The binder covers a surface of the CB076 protein where a proline-rich patch lies beside charged and polar side chains from strands and loops. It is a helical minibinder of 80 residues that meets this surface mainly through its second and third helices.

Target sequence: MSSEAVLTVRLVRSFEHRNFKPVVLRGVNLDQKVEDFIAFVKNDVSTRSGLPPPFKKFDYDTMKIIHQAHGAKTNELVMSLEDDEKLILRNGLDLRSCGIANETELAFFKMADYEKYKANPQTVW

Starting binder: GPKYPYTEEEFIARADKLLDEIAIAKKTSRREYERLWEEYLYNYDMVELLLDANGPTENSASYKNQMARLKKRFYRLERQ

Structure prediction before any mutation:
Amino acid sequence: MSSEAVLTVRLVRSFEHRNFKPVVLRGVNLDQKVEDFIAFVKNDVSTRSGLPPPFKKFDYDTMKIIHQAHGAKTNELVMSLEDDEKLILRNGLDLRSCGIANETELAFFKMADYEKYKANPQTVW
Amino acid sequence: GPKYPYTEEEFIARADKLLDEIAIAKKTSRREYERLWEEYLYNYDMVELLLDANGPTENSASYKNQMARLKKRFYRLERQ
């Protein structure tokens, strides 16, 4: 169907550790609401046998569209800390209205962790 | 019996030892470095999972402090 897409969702356990794992979702209806998609992905992730338990039992709550910079490593999360108003998915909108299309990549994370990281992204130990 | 193979303390000890191995592998083998990196993160994440699942205990603050030290050491190794 023209509304169905393949999306990659990068589950972010930790920004500072760059601890993330991608999952691929097929047959995604782009006309569904953001909140319904978030709920679907949380449930889908919790049942995936190929994910370690810490990724299945984490309380992801926020999605942001990511654009990989040219030359970025495939295992490295490259996500701008800017443009949250434009790129963070907002409840009440459908996925298409948020700018999601086939093959779009999303980060899926705890907003509280993201805000903490943004406040001090170059934490030196 | 335990749902997972190790306790918080045991996962912490494993993560700490893995950082020693990562420091060596970073200088000698990219493949081994990447493998050890994933293994370290798994053990680190398991401590967080257990701390959340078990709730506060008399040892929780100590484990969280040890986790913070692991995180700092990890960042220093990554930046080398």

All structures and outcomes here are computed predictions, unverified by measurement. Each mutant changes the reference, meaning the best binder so far, initially the starting design.

Problem: A mutant has isoleucine in place of Tyr44 and serine in place of Glu48, both in helix 2. The tyrosine rests against target His17, and the glutamate forms a salt bridge with target Arg13. Is predicted binding stronger or weaker?

Solution: Much weaker, with no reliable bound position in the model. Losing the ring contact, the charge pair or both may be responsible.

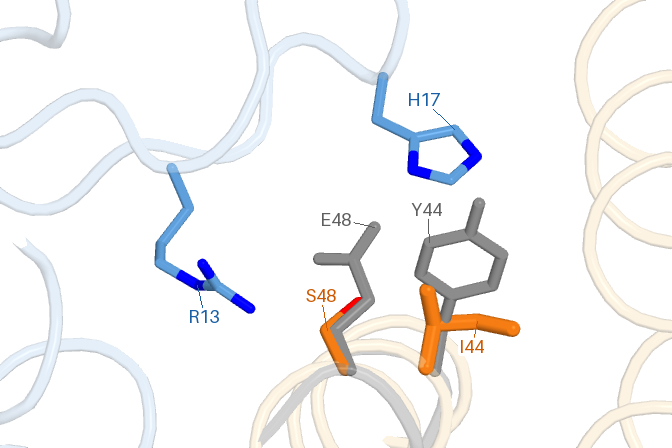
Isoleucine and serine in place of Tyr44 and Glu48, laid onto the reference pose near target Arg13 and His17, with old side chains gray, new ones orange and target residues blue. These views use one predicted model apiece and draw its polar contacts as dashes; the description keeps to bonds found in a majority of the models.

Problem: Binder Leu49, in helix 2, lies against target Pro53, Pro54 and Lys57. What binding outcome is expected with tyrosine in its place?

Solution: Likely improved, and this mutant becomes the reference. Tyrosine meets the same residues, but its flat ring may cover the prolines better than a branched side chain does.

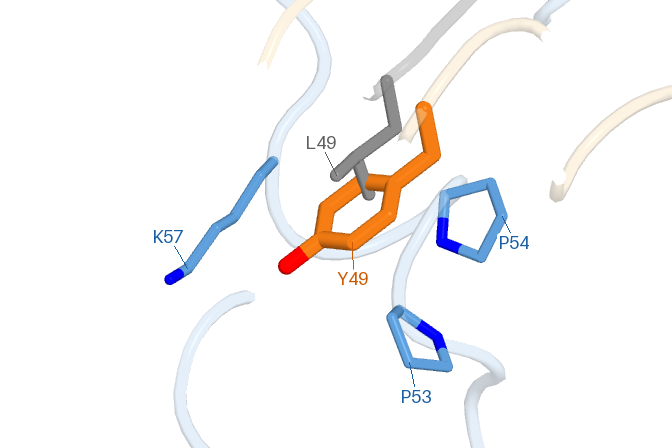
Tyrosine in place of Leu49, with target Pro53, Pro54 and Lys57.

Problem: Binder Trp37, in helix 2, leans on target Arg18, while Arg76, in helix 3, has no steady partner. Would aspartate in place of Trp37 and isoleucine in place of Arg76 destabilise the complex?

Solution: Yes, likely severely. No dependable binding arrangement emerges. Loss of the broad tryptophan ring is a plausible cause, though neither change is tested alone.

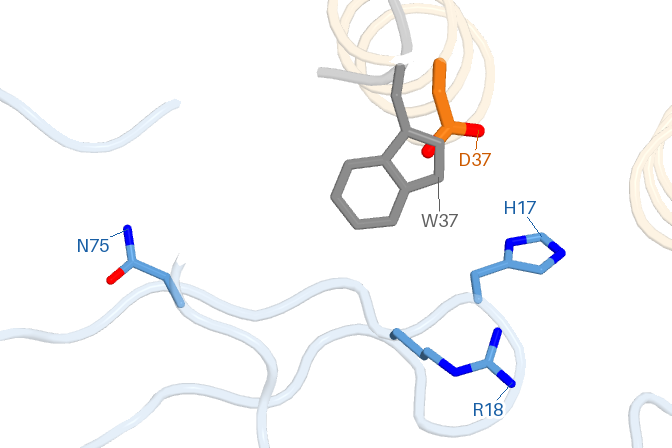
Aspartate in place of Trp37, with target His17 and Arg18.

Problem: A mutant has serine in place of Asp45 and aspartate in place of Glu48. Both original helix 2 residues form salt bridges with target Arg13; Asp45 also hydrogen-bonds to target Asn19 and touches target Pro54. Is predicted binding stronger or weaker?

Solution: Much weaker in the model. Binder Asp48 keeps its salt bridge, but Ser45 retains only the proline contact, suggesting that the lost polar interactions matter.

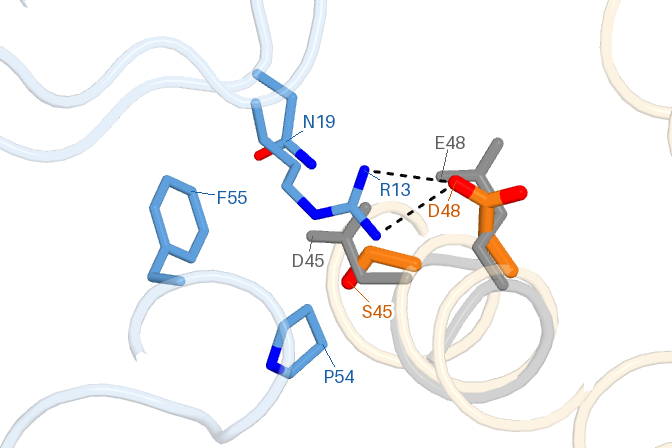
Serine and aspartate in place of Asp45 and Glu48, with target Arg13, Asn19 and Pro54.

Problem: Binder Leu41, in helix 2, contacts target His17 and Asn19. Binder Lys71, in helix 3, pairs with target Glu16 and touches target Val124. What is expected of binding with serine in place of Leu41 and valine in place of Lys71?

Solution: Likely greatly impaired, and the binder cannot be placed with confidence. The cost could come from lost nonpolar bulk, the lost charge pair or both.

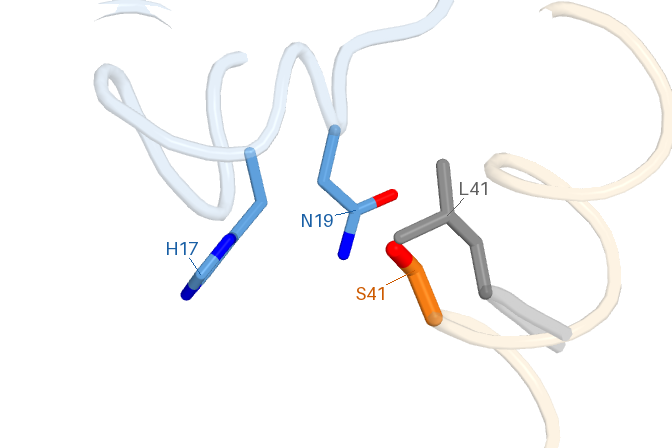
Serine in place of Leu41, with target His17 and Asn19.

Problem: In helix 2, binder Tyr42 rests on target Pro52, and Glu48 pairs with target Arg13. Would glutamine in place of Tyr42 and aspartate in place of Glu48 destabilise the complex?

Solution: Yes, likely by a wide margin, leaving the binder's position uncertain. Removing a ring from the proline patch may hurt, but the shorter acid could also contribute.

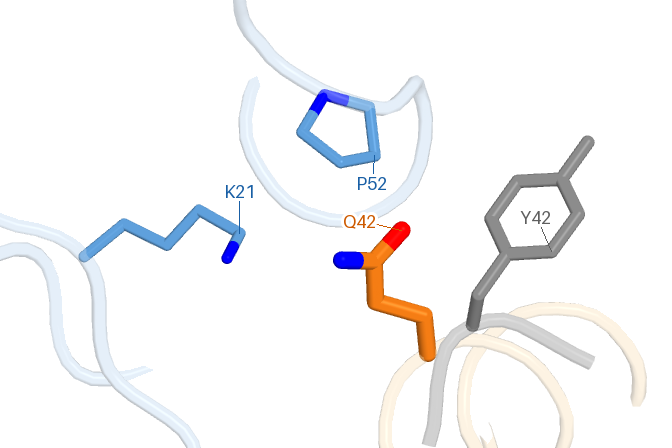
Glutamine in place of Tyr42, with target Lys21 and Pro52.

Problem: A mutant has glutamate in place of Ala53, a helix 2 residue without steady target contact. Is predicted binding stronger or weaker?

Solution: Stronger in the model, so this change joins Tyr49 in the reference. Binder Glu53 has no steady partner either, although binder Tyr75 now touches target Gln122. Direct contacts do not explain the gain.

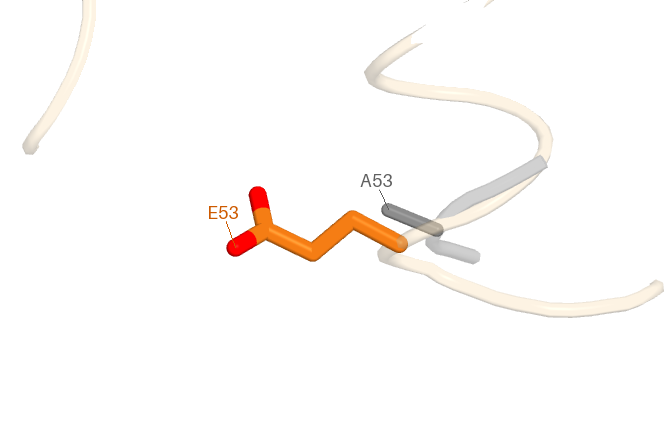
Glutamate in place of binder Ala53.

Problem: Binder Asp45 engages target Arg13, Asn19 and Pro54. What binding outcome is expected with tyrosine in its place?

Solution: Likely greatly impaired. Tyrosine hydrogen-bonds to target Ser14 and His17, and contacts appear elsewhere, but its predecessor's salt bridge and hydrogen bond are gone. The new contacts apparently cannot replace a well-placed negative charge.

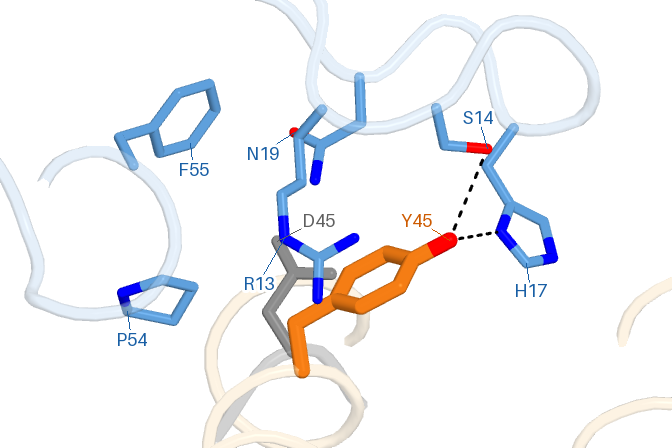
Tyrosine in place of Asp45, with target Arg13, Ser14, His17 and Asn19.

Problem: In the current reference, Tyr44 has no steady partner and Lys71 only grazes target Glu16 and His17. Would glutamate in place of Tyr44 and arginine in place of Lys71 destabilise the complex?

Solution: Yes, likely severely. Neither new residue holds a target contact, and binder Tyr75 leaves target Gln122. These small differences do not explain so large a loss.

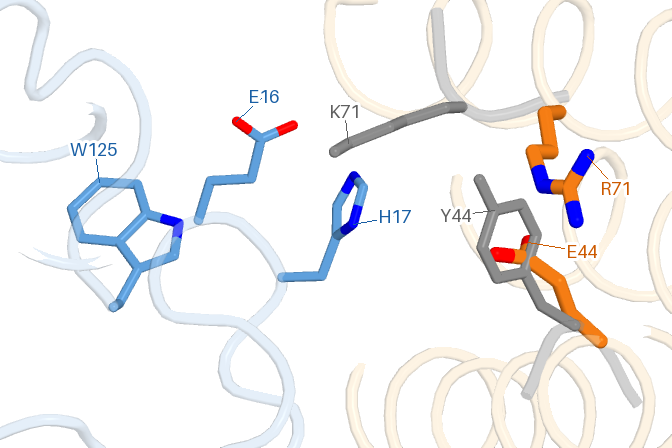
Glutamate and arginine in place of Tyr44 and Lys71, with target Glu16, His17 and Trp125.

Problem: A mutant has tryptophan in place of Tyr42, which sits against target Pro52. Is predicted binding stronger or weaker?

Solution: Neither; about equal, and the reference stands. Tryptophan only brushes the proline. Binder Glu38 gains a salt bridge to target Lys21, while binder Trp37 and Met46 lose contact with target His17 and Pro53, respectively. Gains and losses may cancel.

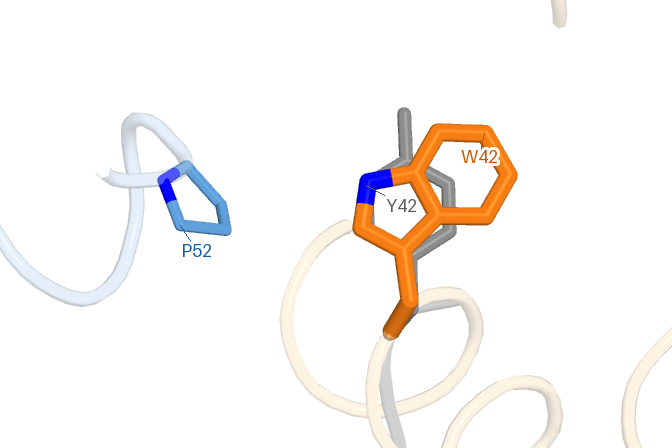
Tryptophan in place of Tyr42, with target Pro52.

Problem: Binder Asp45 links target Arg13 and Asn19. What is expected of binding with glutamate in its place?

Solution: Likely greatly impaired. Glutamate keeps those interactions, but the binder shifts, and its Glu48 and Glu78 lose their salt bridges to target Arg13 and Arg18, respectively. The extra methylene group seems to push the interface out of register, so charge alone appears insufficient.

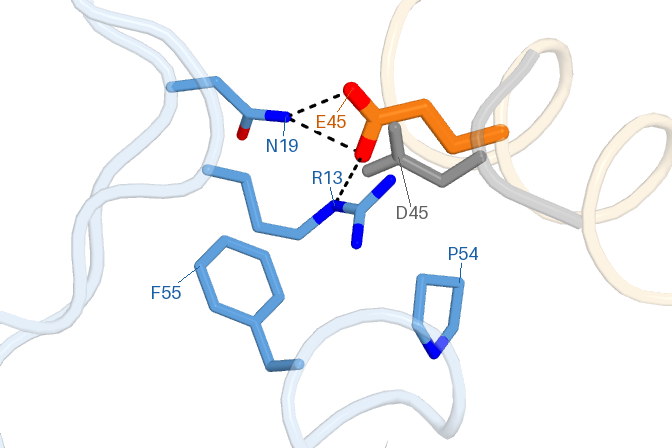
Glutamate in place of Asp45, with target Arg13, Asn19 and Pro54.

Problem: Binder Phe74, in helix 3, lies against target His17. Would histidine in its place destabilise the complex?

Solution: Yes, the complex is likely destabilised. The new ring keeps the contact and adds a hydrogen bond to target His17. That bond may not repay the cost of drawing a more polar ring out of water.

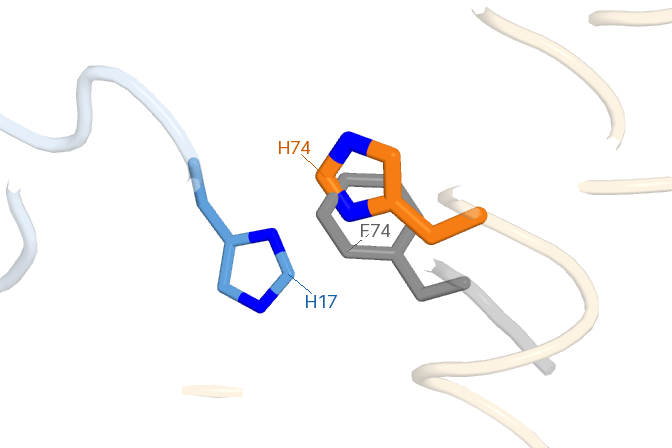
Histidine in place of Phe74, with target His17.

Problem: A mutant has tyrosine in place of Lys71, which only skims target Glu16 and His17. Is predicted binding stronger or weaker?

Solution: Neither; about equal, so lysine stays. Tyrosine settles against target His17, while binder Tyr75 loses touch with target Gln122, perhaps an even exchange.

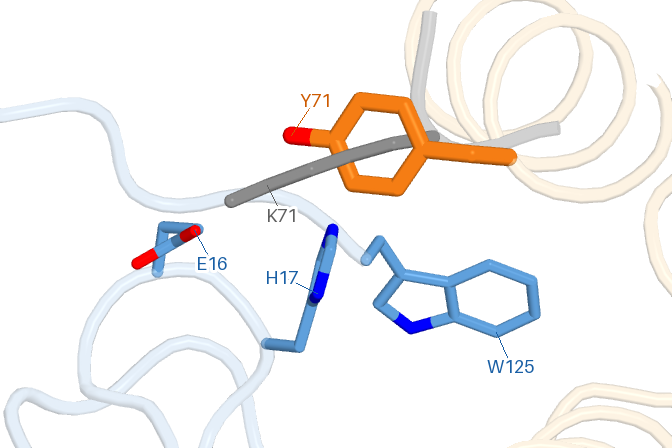
Tyrosine in place of Lys71, with target Glu16, His17 and Trp125.

Problem: Binder Asp45 reaches from its helix to target Arg13, Asn19 and Pro54. What binding outcome is expected with proline in its place?

Solution: Likely greatly impaired, with no trustworthy bound arrangement. Proline cannot supply the acid's polar interactions and, lacking a backbone amide hydrogen, may also distort the helix.

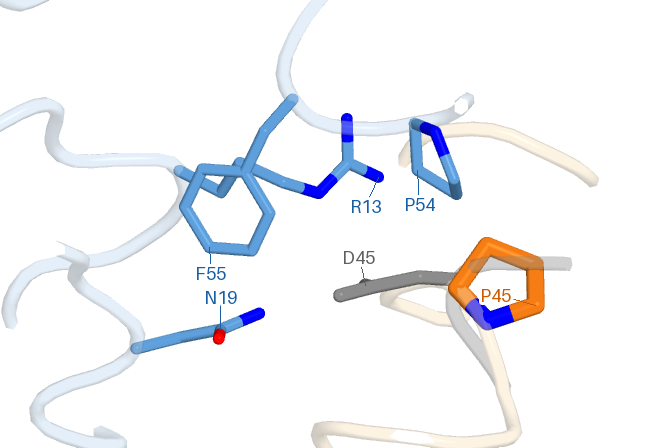
Proline in place of Asp45, laid onto the reference pose near target Arg13, Asn19 and Pro54.

Problem: Binder Tyr75, in helix 3, touches target Gln122. Would valine in its place destabilise the complex?

Solution: No, stability likely stays about the same, and the reference is unchanged. Valine just grazes target His17, and binder Glu38 pairs with target Lys21. A large ring appears dispensable here.

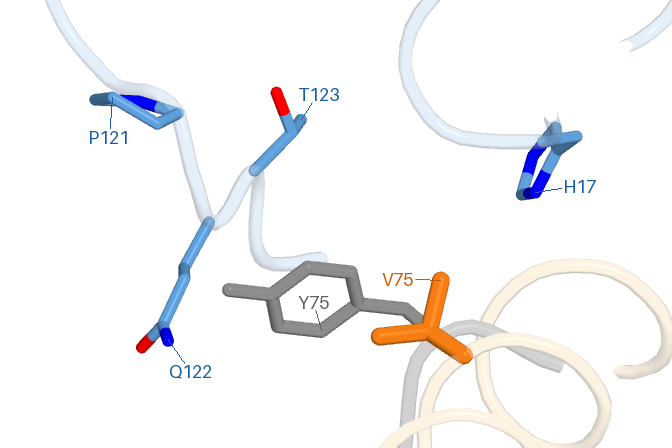
Valine in place of Tyr75, with target His17 and Gln122.

Problem: A mutant has threonine in place of Asp45, the partner of target Arg13, Asn19 and Pro54, and glycine in place of Lys72, a helix 3 residue without steady target contact. Is predicted binding stronger or weaker?

Solution: Much weaker in the model. Threonine keeps the hydrogen bond to target Asn19 but forms no salt bridge. The missing charge is a plausible cause, though glycine may also loosen its helix.

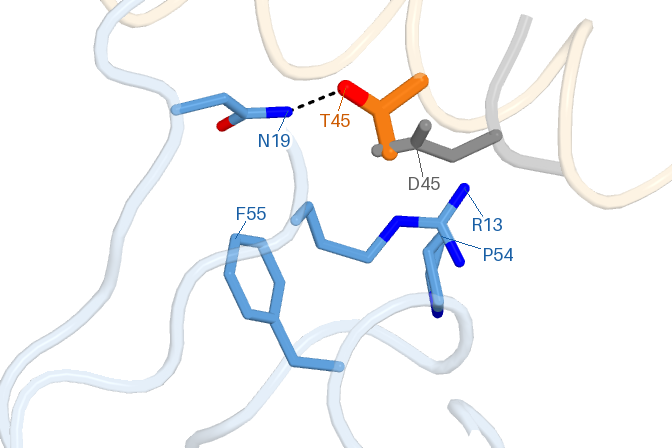
Threonine in place of Asp45, with target Arg13, Asn19 and Pro54.

Problem: Binder Asp45 pairs with target Arg13, while binder Lys71 brushes target Glu16 and His17. What is expected of binding with lysine in place of Asp45 and glutamine in place of Lys71?

Solution: Likely greatly impaired, and the model finds no convincing placement. A positive charge facing target Arg13 is probably repelled, although the two changes are not separated.

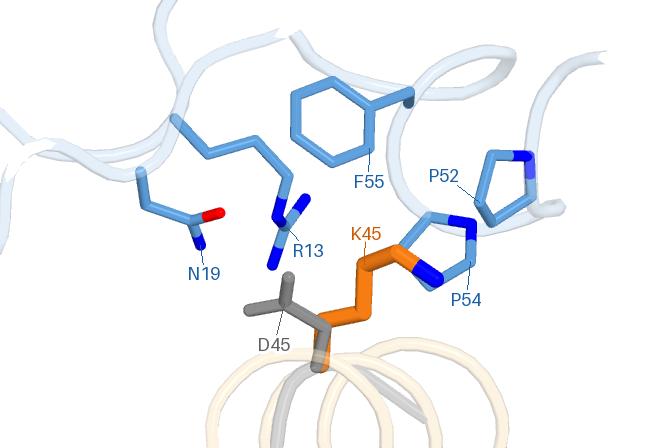
Lysine in place of Asp45, laid onto the reference pose near target Arg13, Asn19 and Pro54.

Problem: Binder Asp45 bonds with target Arg13 and Asn19; binder Ala68, in helix 3, has no steady partner. Would leucine in place of each destabilise the complex?

Solution: Yes, likely severely, with no reliable docking. Leucine resembles aspartate in shape but would leave those polar partners unsatisfied. The share owed to position 68 is unknown.

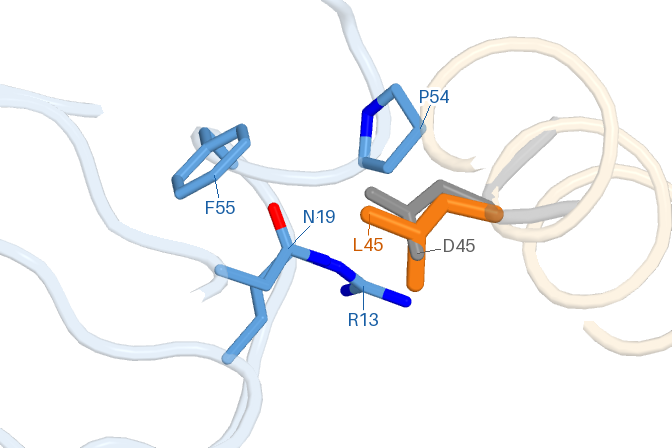
Leucine in place of Asp45, laid onto the reference pose near target Arg13, Asn19 and Pro54.

Problem: A mutant has phenylalanine in place of Tyr49, which covers target Pro53, Pro54 and Lys57, and threonine in place of Tyr75, which touches target Gln122. Is predicted binding stronger or weaker?

Solution: Stronger in the model, and both changes enter the reference. Phenylalanine keeps the same partners, suggesting that the hydroxyl is unnecessary, while threonine lightly meets target Glu16 and His17. Binder Glu78 trades its salt bridge with target Arg18 for a hydrogen bond to target His17. Neither change can be credited alone.

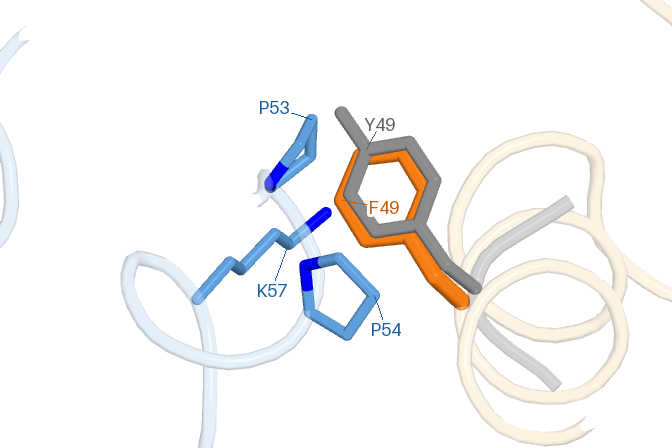
Phenylalanine in place of Tyr49, with target Pro53, Pro54 and Lys57.

The best design overall has phenylalanine in place of Leu49, glutamate in place of Ala53 and threonine in place of Tyr75. Its interface is confidently modelled, and its predicted binding is far better than that of the start.

Final binder: GPKYPYTEEEFIARADKLLDEIAIAKKTSRREYERLWEEYLYNYDMVEFLLDENGPTENSASYKNQMARLKKRFTRLERQ

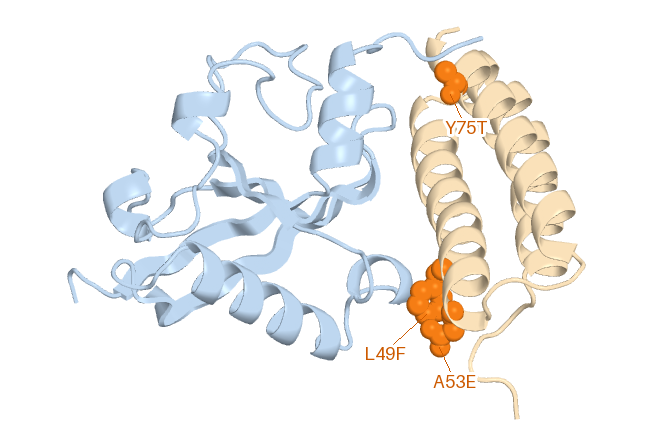
The whole final complex, with the target pale blue, the binder pale orange and side chains that differ from the start as orange spheres.

Above all, the predictions favor aspartate at binder position 45, a short acid that pairs with target Arg13 and hydrogen-bonds to target Asn19. Every mutant replacing it fares far worse, even with glutamate. They also favor an aromatic ring at position 49 over the target prolines, tyrosine or tryptophan at 42, and phenylalanine rather than histidine at 74 against target His17. Glutamate is preferred to alanine at 53, and in the final model it joins binder Asp52 in pairing with target Lys57.

Binder Trp37, Leu41, Tyr44 and Glu48 look worth keeping, though that evidence comes only from paired changes. There is more freedom in helix 3, where position 71 tolerates tyrosine and 75 accepts smaller side chains. The predictions argue against stripping large side chains from the contact face of helix 2, and against neutralising, reversing or lengthening the acid at 45, even when new contacts appear.